Side-chain swaps in a minibinder against a Bacillaceae four helix bundle protein

The starting design was a helical minibinder of 72 residues, lying with its first two helices against a four helix bundle protein from Bacillaceae. All the structures and outcomes described here were computed, and none was measured in an experiment.

Target: MYKDFRELNVSQRIRAYDKGIYGISITFPKFEERELGSQLRRASSSVYLNLAEGNGQGYEKKEITHLSTCLGSLAEVKACLDLALDRSYIDQETHKSFDKEATEFIKILYKLKSNLESKS

Starting design: MSDEEEKEAKLEAYFDEFMDPFTSLYLEAKREGDPEKLEELLRFFDEFLGAYSAKDVERARELLEEFIRLFA

The predicted pose of the binder on its target:
Amino acid sequence: MYKDFRELNVSQRIRAYDKGIYGISITFPKFEERELGSQLRRASSSVYLNLAEGNGQGYEKKEITHLSTCLGSLAEVKACLDLALDRSYIDQETHKSFDKEATEFIKILYKLKSNLESKS
Amino acid sequence: MSDEEEKEAKLEAYFDEFMDPFTSLYLEAKREGDPEKLEELLRFFDEFLGAYSAKDVERARELLEEFIRLFA
Repeated sequence: MYKDFRELNVSQRIRAYDKGIYGISITFPKFEERELGSQLRRASSSVYLNLAEGNGQGYEKKEITHLSTCLGSLAEVKACLDLALDRSYIDQETHKSFDKEATEFIKILYKLKSNLESKS
Repeated sequence: MSDEEEKEAKLEAYFDEFMDPFTSLYLEAKREGDPEKLEELLRFFDEFLGAYSAKDVERARELLEEFIRLFA
């Protein structure tokens, strides 16, 4: 049992990732501030916040549910990044870097979720 | 290329082929506020990720083909 989810390597990486997402989202055109930029930021922060909430509840079923939400939020991040690339708000190198990291998080968090499911 | 490397390459290709339409459909369902579709997509996502994580190339292919049939 973790004493603090902040000690997880993946948690620290997701926190850094969210900071990066925030940084690229504020460079979008101003009209996207409440549109694509807002959606991307909310999806990204949802990953970290759901990881934190699942860990803090002490129920494996609740943690599994929050991890499922994290996986969906990461898919939403990837879709928002695709749109940002299509609209030329980010270049191909930036898209590749952030998309690859999101994929890595999906694989890590699925394994965590799967391990919890096998215990119950 | 060895058989192991070929199987791993196929598995990664199926993963990429699944993720592209999946992320588009998931975002669309989020924007439409369709919780039943979101739940259905997440269940399919979980099954696909399970096959991928187990390195089950044939199951991953079957799930990808079924996903395309049902949602694309």

The binder's first helix laid Phe22, Thr23, Tyr26 and Leu27 along the target's Gly72 to Leu83 stretch, while its second set Phe45, Leu49, Tyr52 and Ser53 against the target's Leu71, Ile106, Lys107 and Tyr110. Binder residues Glu12, Lys30 and Asp46 formed salt bridges with target Lys107, Glu76 and Lys113, respectively. Each step made one or two swaps in the best design so far, the current lead, and was compared with it.

The first step, T23V, gave an about equally good predicted binder, so the starting design stayed the lead. Valine resembles threonine in shape and rested on the same target residues, Ala75, Lys78 and Ala79. The threonine hydroxyl apparently added little.

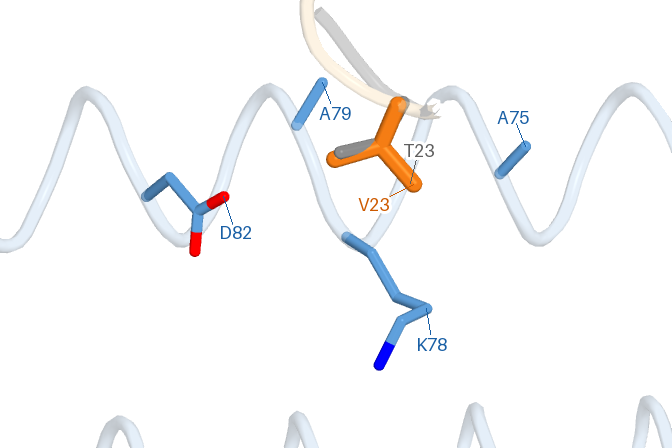
T23V beside target Ala75, Lys78, Ala79 and Asp82, with the old side chain gray, the new one orange and target residues blue, as in all the close-ups. These views use one predicted model apiece and draw its polar contacts as dashes; some don't hold up in repeat predictions, and the text doesn't count them.

G50L, in the second helix, made a far poorer predicted binder and was dropped. Glycine had only grazed the target's Tyr110, whereas the leucine variant had a backbone hydrogen bond to it. That contact doesn't explain the loss, though there may be little room for a side chain here.

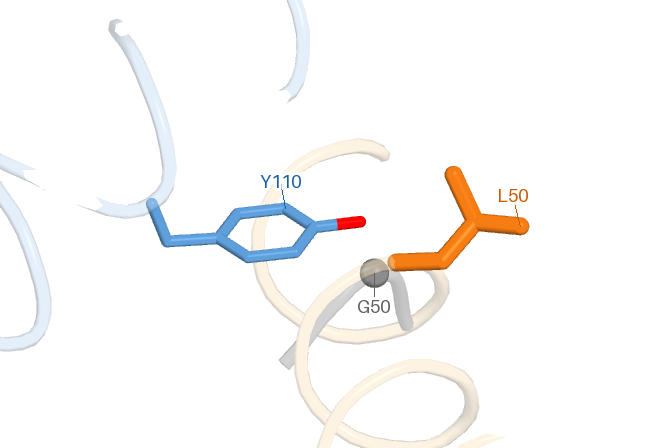
G50L next to target Tyr110.

With F22E, the design became a far poorer predicted binder. The binder's Phe22 had rested on target Ala75, and the variant could not be placed on the target with confidence. A likely reason is that a charged carboxylate pays heavily to shed its water and gains nothing from an alanine methyl group.

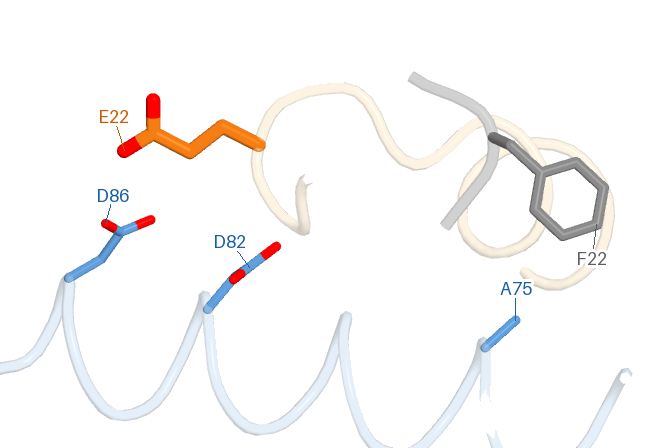
F22E overlaid on the lead's pose, with target Ala75, Asp82 and Asp86.

Next came F22Y with F45W, and the result was a far poorer predicted binder with no reliable pose. The original rings had covered target Ala75 (from Phe22) and Leu71 and Ile106 (from Phe45). An added hydroxyl or a larger ring could have disturbed this nonpolar patch, but the step can't tell which.

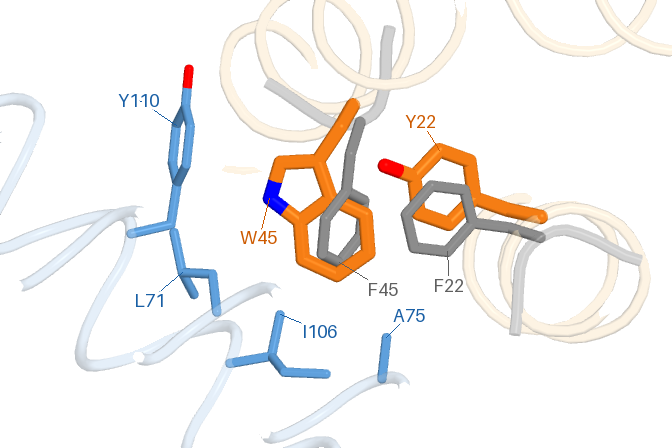
F45W and F22Y with target Leu71, Ala75, Ile106 and Tyr110.

S53F produced a better predicted binder and became the current lead. Serine had touched only the target's Tyr110, while phenylalanine also reached Lys107 and Lys111. Lysine has a long hydrocarbon stem, so these residues plausibly offer a ring a broad surface to lie on. Elsewhere, binder Tyr26 gained contact with target Ala75 and binder Asp20 no longer sat close to target Asp82, although Phe45 and Leu49 each lost some packing.

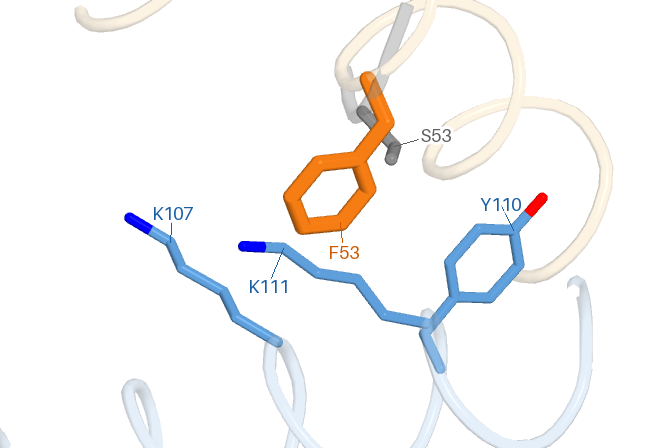
S53F among target Lys107, Tyr110 and Lys111.

The pair D20K and L42M yielded a better predicted binder, and both swaps were carried forward. Position 20, in the first helix, had no lasting target contact before or after. In the second helix, Leu42 had only brushed target Ser68 and Gly72, whereas the longer, more flexible methionine settled against Leu71 and Gly72. Binder Leu49 also regained target Ile106. Closer packing is a reasonable explanation, but neither swap was tested alone.

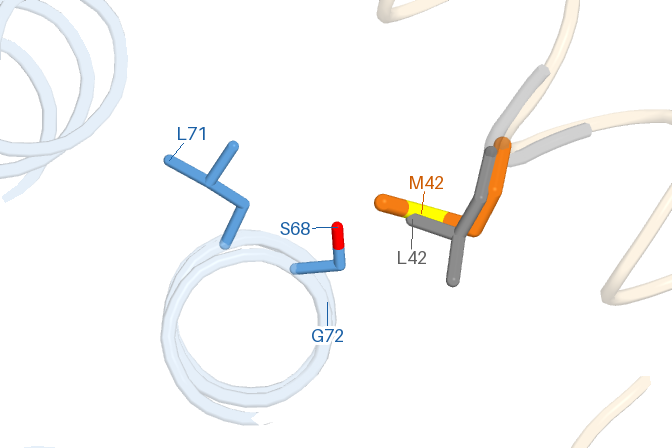
L42M near target Ser68, Leu71 and Gly72.

F45Y was a poorer predicted binder, so the phenylalanine stayed. The tyrosine hydrogen-bonded to the backbone of target Leu71 and packed against Leu71 and Ala75, but gave up the old contact with Ile106. The binder's Met42 also lost Leu71, and its Tyr26 lost Ala75. The new bond seems not to have paid for the disturbed packing.

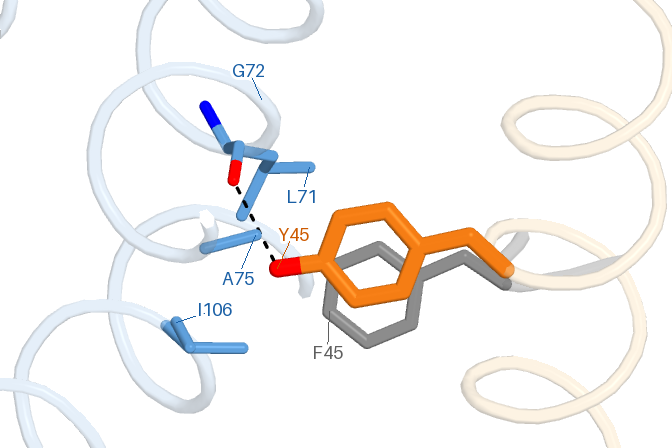
F45Y with target Leu71, Gly72, Ala75 and Ile106.

Combining L27H and K30M in the first helix also led to a poorer predicted binder. Histidine kept leucine's contacts with target Ala79 and Leu83 and added a hydrogen bond to Glu76. Methionine, being uncharged, could not keep lysine's salt bridge to Glu76 and hardly reached it. Binder Arg31 also lost its hydrogen bond to target Gln39. The missing salt bridge is one candidate cause, though the swaps can't be separated.

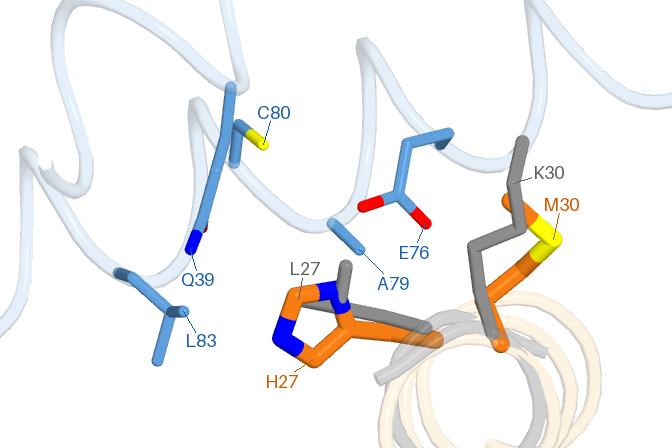
L27H and K30M with target Gln39, Glu76, Ala79, Cys80 and Leu83.

A far poorer predicted binder came out of M42R. Methionine had lain against the target's Leu71 and Gly72, but arginine left them and only skimmed Ser68 and Thr69. Its charged tip probably had little to gain on that uncharged surface, which had accepted both leucine and methionine. The lead kept Met42.

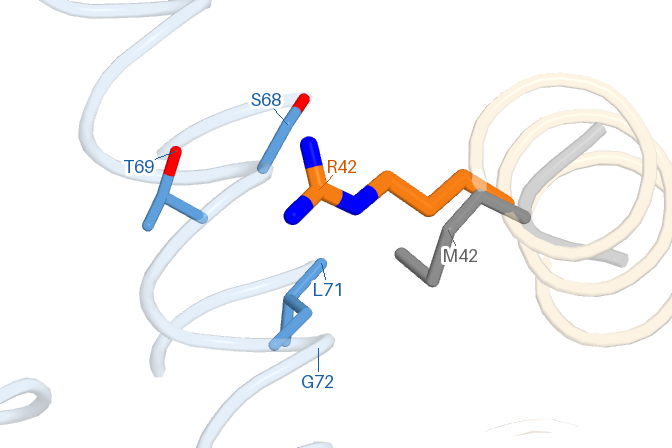
M42R near target Ser68, Thr69, Leu71 and Gly72.

T23W together with Y26Q made for a far poorer predicted binder, whose placement on the target was uncertain. In the lead, Thr23 sat against target Ala75, Lys78 and Ala79, and Tyr26 covered Gly72, Ala75 and Glu76. Small target residues let a helix approach closely, so tryptophan may have been too bulky. Glutamine, for its part, removed a flat ring, and either change could have been responsible.

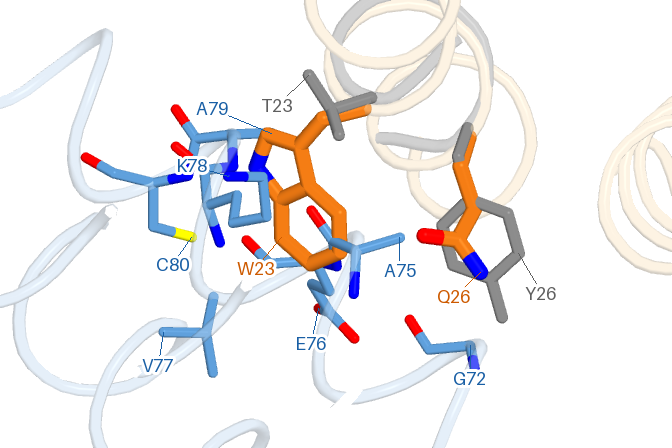
T23W and Y26Q overlaid on the lead's pose, with target Gly72 and Ala75 through Cys80.

After T23S and L25A, the design was a better predicted binder and took over as the current lead. Serine kept threonine's contacts with target Ala75 and Ala79, let go of Lys78, and hydrogen-bonded to the Ala75 backbone. Position 25 made no consistent target contact as leucine or alanine. Binder Lys20 now formed a salt bridge with target Asp82, while Met42 slipped off Leu71. The smaller serine may have seated the helix more comfortably, but the gain belongs to the pair.

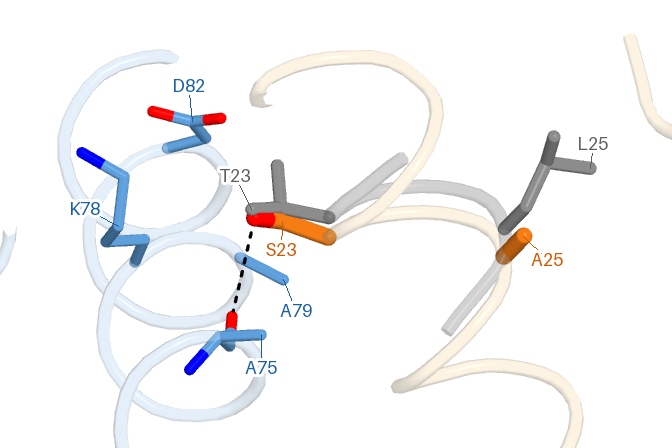
T23S and L25A with target Ala75, Lys78, Ala79 and Asp82.

Y52W with F53Y was neither a better nor a poorer predicted binder, and the lead stayed. Tryptophan still leaned on target Lys107 but lacked Tyr52's hydrogen bond to it. Tyrosine at 53 kept target Tyr110 and Lys111, traded Lys107 for Ser114, and hydrogen-bonded to Asn115. This end of the interface appeared to tolerate different rings, or else gains and losses canceled.

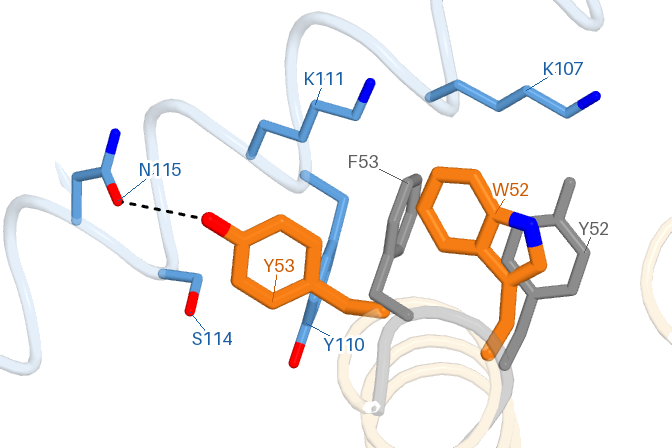
F53Y and Y52W with target Lys107, Tyr110, Lys111, Ser114 and Asn115.

The step combining R31Y and L49Q returned a far poorer predicted binder. Arg31 had hydrogen-bonded to target Gln39, despite the like charge of Arg87 nearby, and tyrosine found no regular partner. Glutamine at 49 kept target Tyr110 but lost leucine's contact with Ile106, and binder Met42 came off Gly72. A polar amide is a poor match for isoleucine, though the lost hydrogen bond may have mattered too.

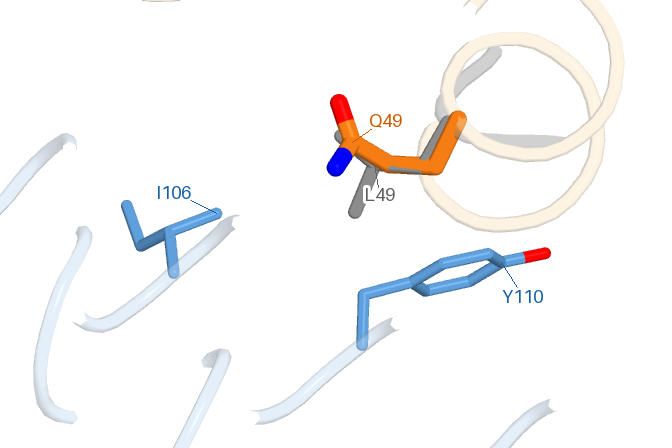
L49Q beside target Ile106 and Tyr110.

F15L plus F22K was likewise a far poorer predicted binder. Leucine kept Phe15's contacts with target Thr103 and Lys107, but lysine scarcely reached Ala75, where Phe22 had rested. Other first-helix contacts went too, including Ser23's packing on target Ala75 and Arg31's bond to target Gln39. Given F22E, a charge at 22 is the likelier culprit, although F15L wasn't tested separately.

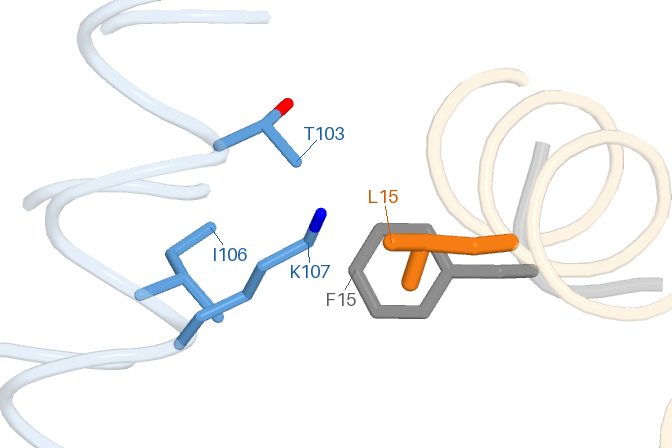
F15L with target Thr103, Ile106 and Lys107.

K20S and L63I left the design a comparable predicted binder, and neither was adopted. Serine was too short to do more than graze target Asp82, so the salt bridge disappeared. Position 63, in the third helix, stayed clear of the target with either residue. The bridge therefore seemed to be worth little, as is common for ion pairs exposed to water.

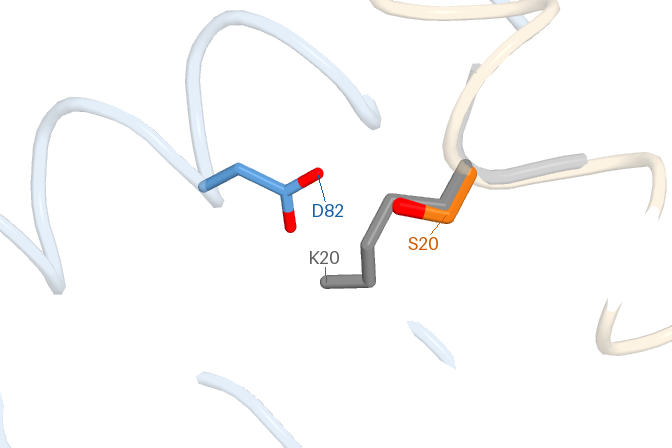
K20S next to target Asp82.

With Y26F, the design was much the same as a predicted binder, and the lead kept its tyrosine. Both rings lay on target Gly72 and Glu76, suggesting that the flat surface did the work and the hydroxyl was dispensable.

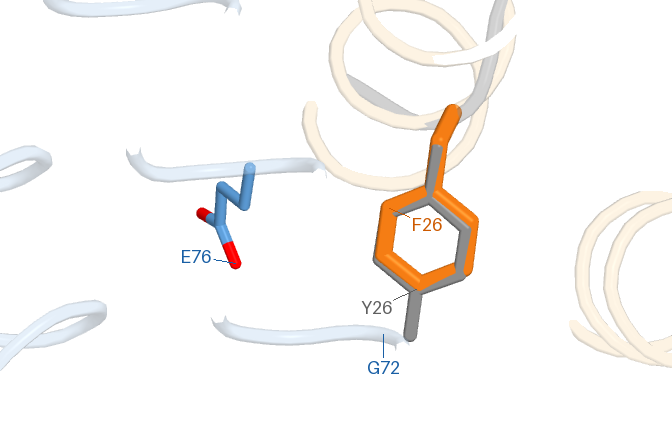
Y26F over target Gly72 and Glu76.

D46N gave a similar predicted binder and was not carried forward. Aspartate had paired with target Lys113 while sitting near the negatively charged Glu117. Neutral asparagine hydrogen-bonded to Lys113 instead, perhaps giving up about as much attraction as it shed repulsion.

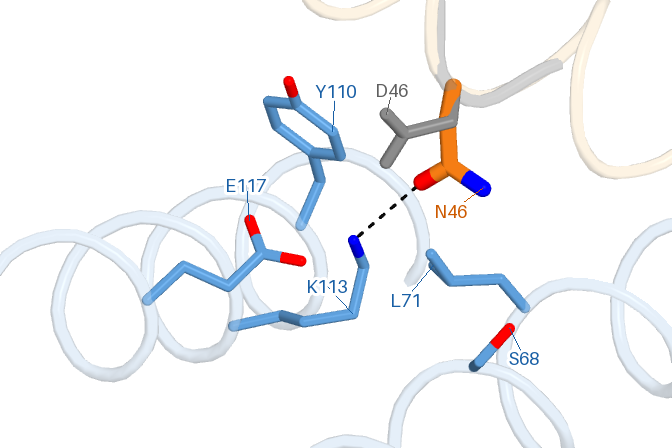
D46N with target Ser68, Leu71, Tyr110, Lys113 and Glu117.

The overall best design carried D20K, T23S, L25A, L42M and S53F. It was a far better predicted binder than the start, and its interface was modelled with confidence.

Final design: MSDEEEKEAKLEAYFDEFMKPFSSAYLEAKREGDPEKLEELMRFFDEFLGAYFAKDVERARELLEEFIRLFA

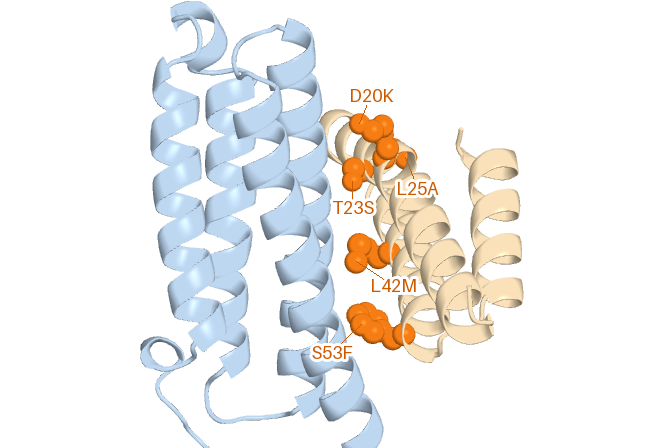
The whole final complex, with the target pale blue, the binder pale orange and the side chains that differ from the start as orange spheres.

Against this target, the predictions favor a mostly nonpolar center. That means phenylalanine at binder position 22 over target Ala75, phenylalanine at 45 across Leu71 and Ile106, and hydrophobic side chains at 42 and 49, as in Met42 by target Gly72 and Leu49 on Ile106 and Tyr110. They also favor an aromatic ring at 53 along target Tyr110 and Lys111, the only gain traced to a single swap, and either tyrosine or phenylalanine at 26. Binder position 23 appears to suit a small residue, with serine in the best design, and position 50 is best left as glycine.

At the rim, the predictions support keeping binder Lys30 and Arg31 opposite target Glu76 and Gln39, though both were changed only alongside other swaps, while the charges at 20 and 46 look optional. They argue against charges at 22 or 42, tyrosine at 45 and leucine at 50 and, less certainly, against bulk at 23 or glutamine at 26 or 49. An added hydrogen bond was no guarantee of a better predicted binder, especially when nonpolar packing was given up for it.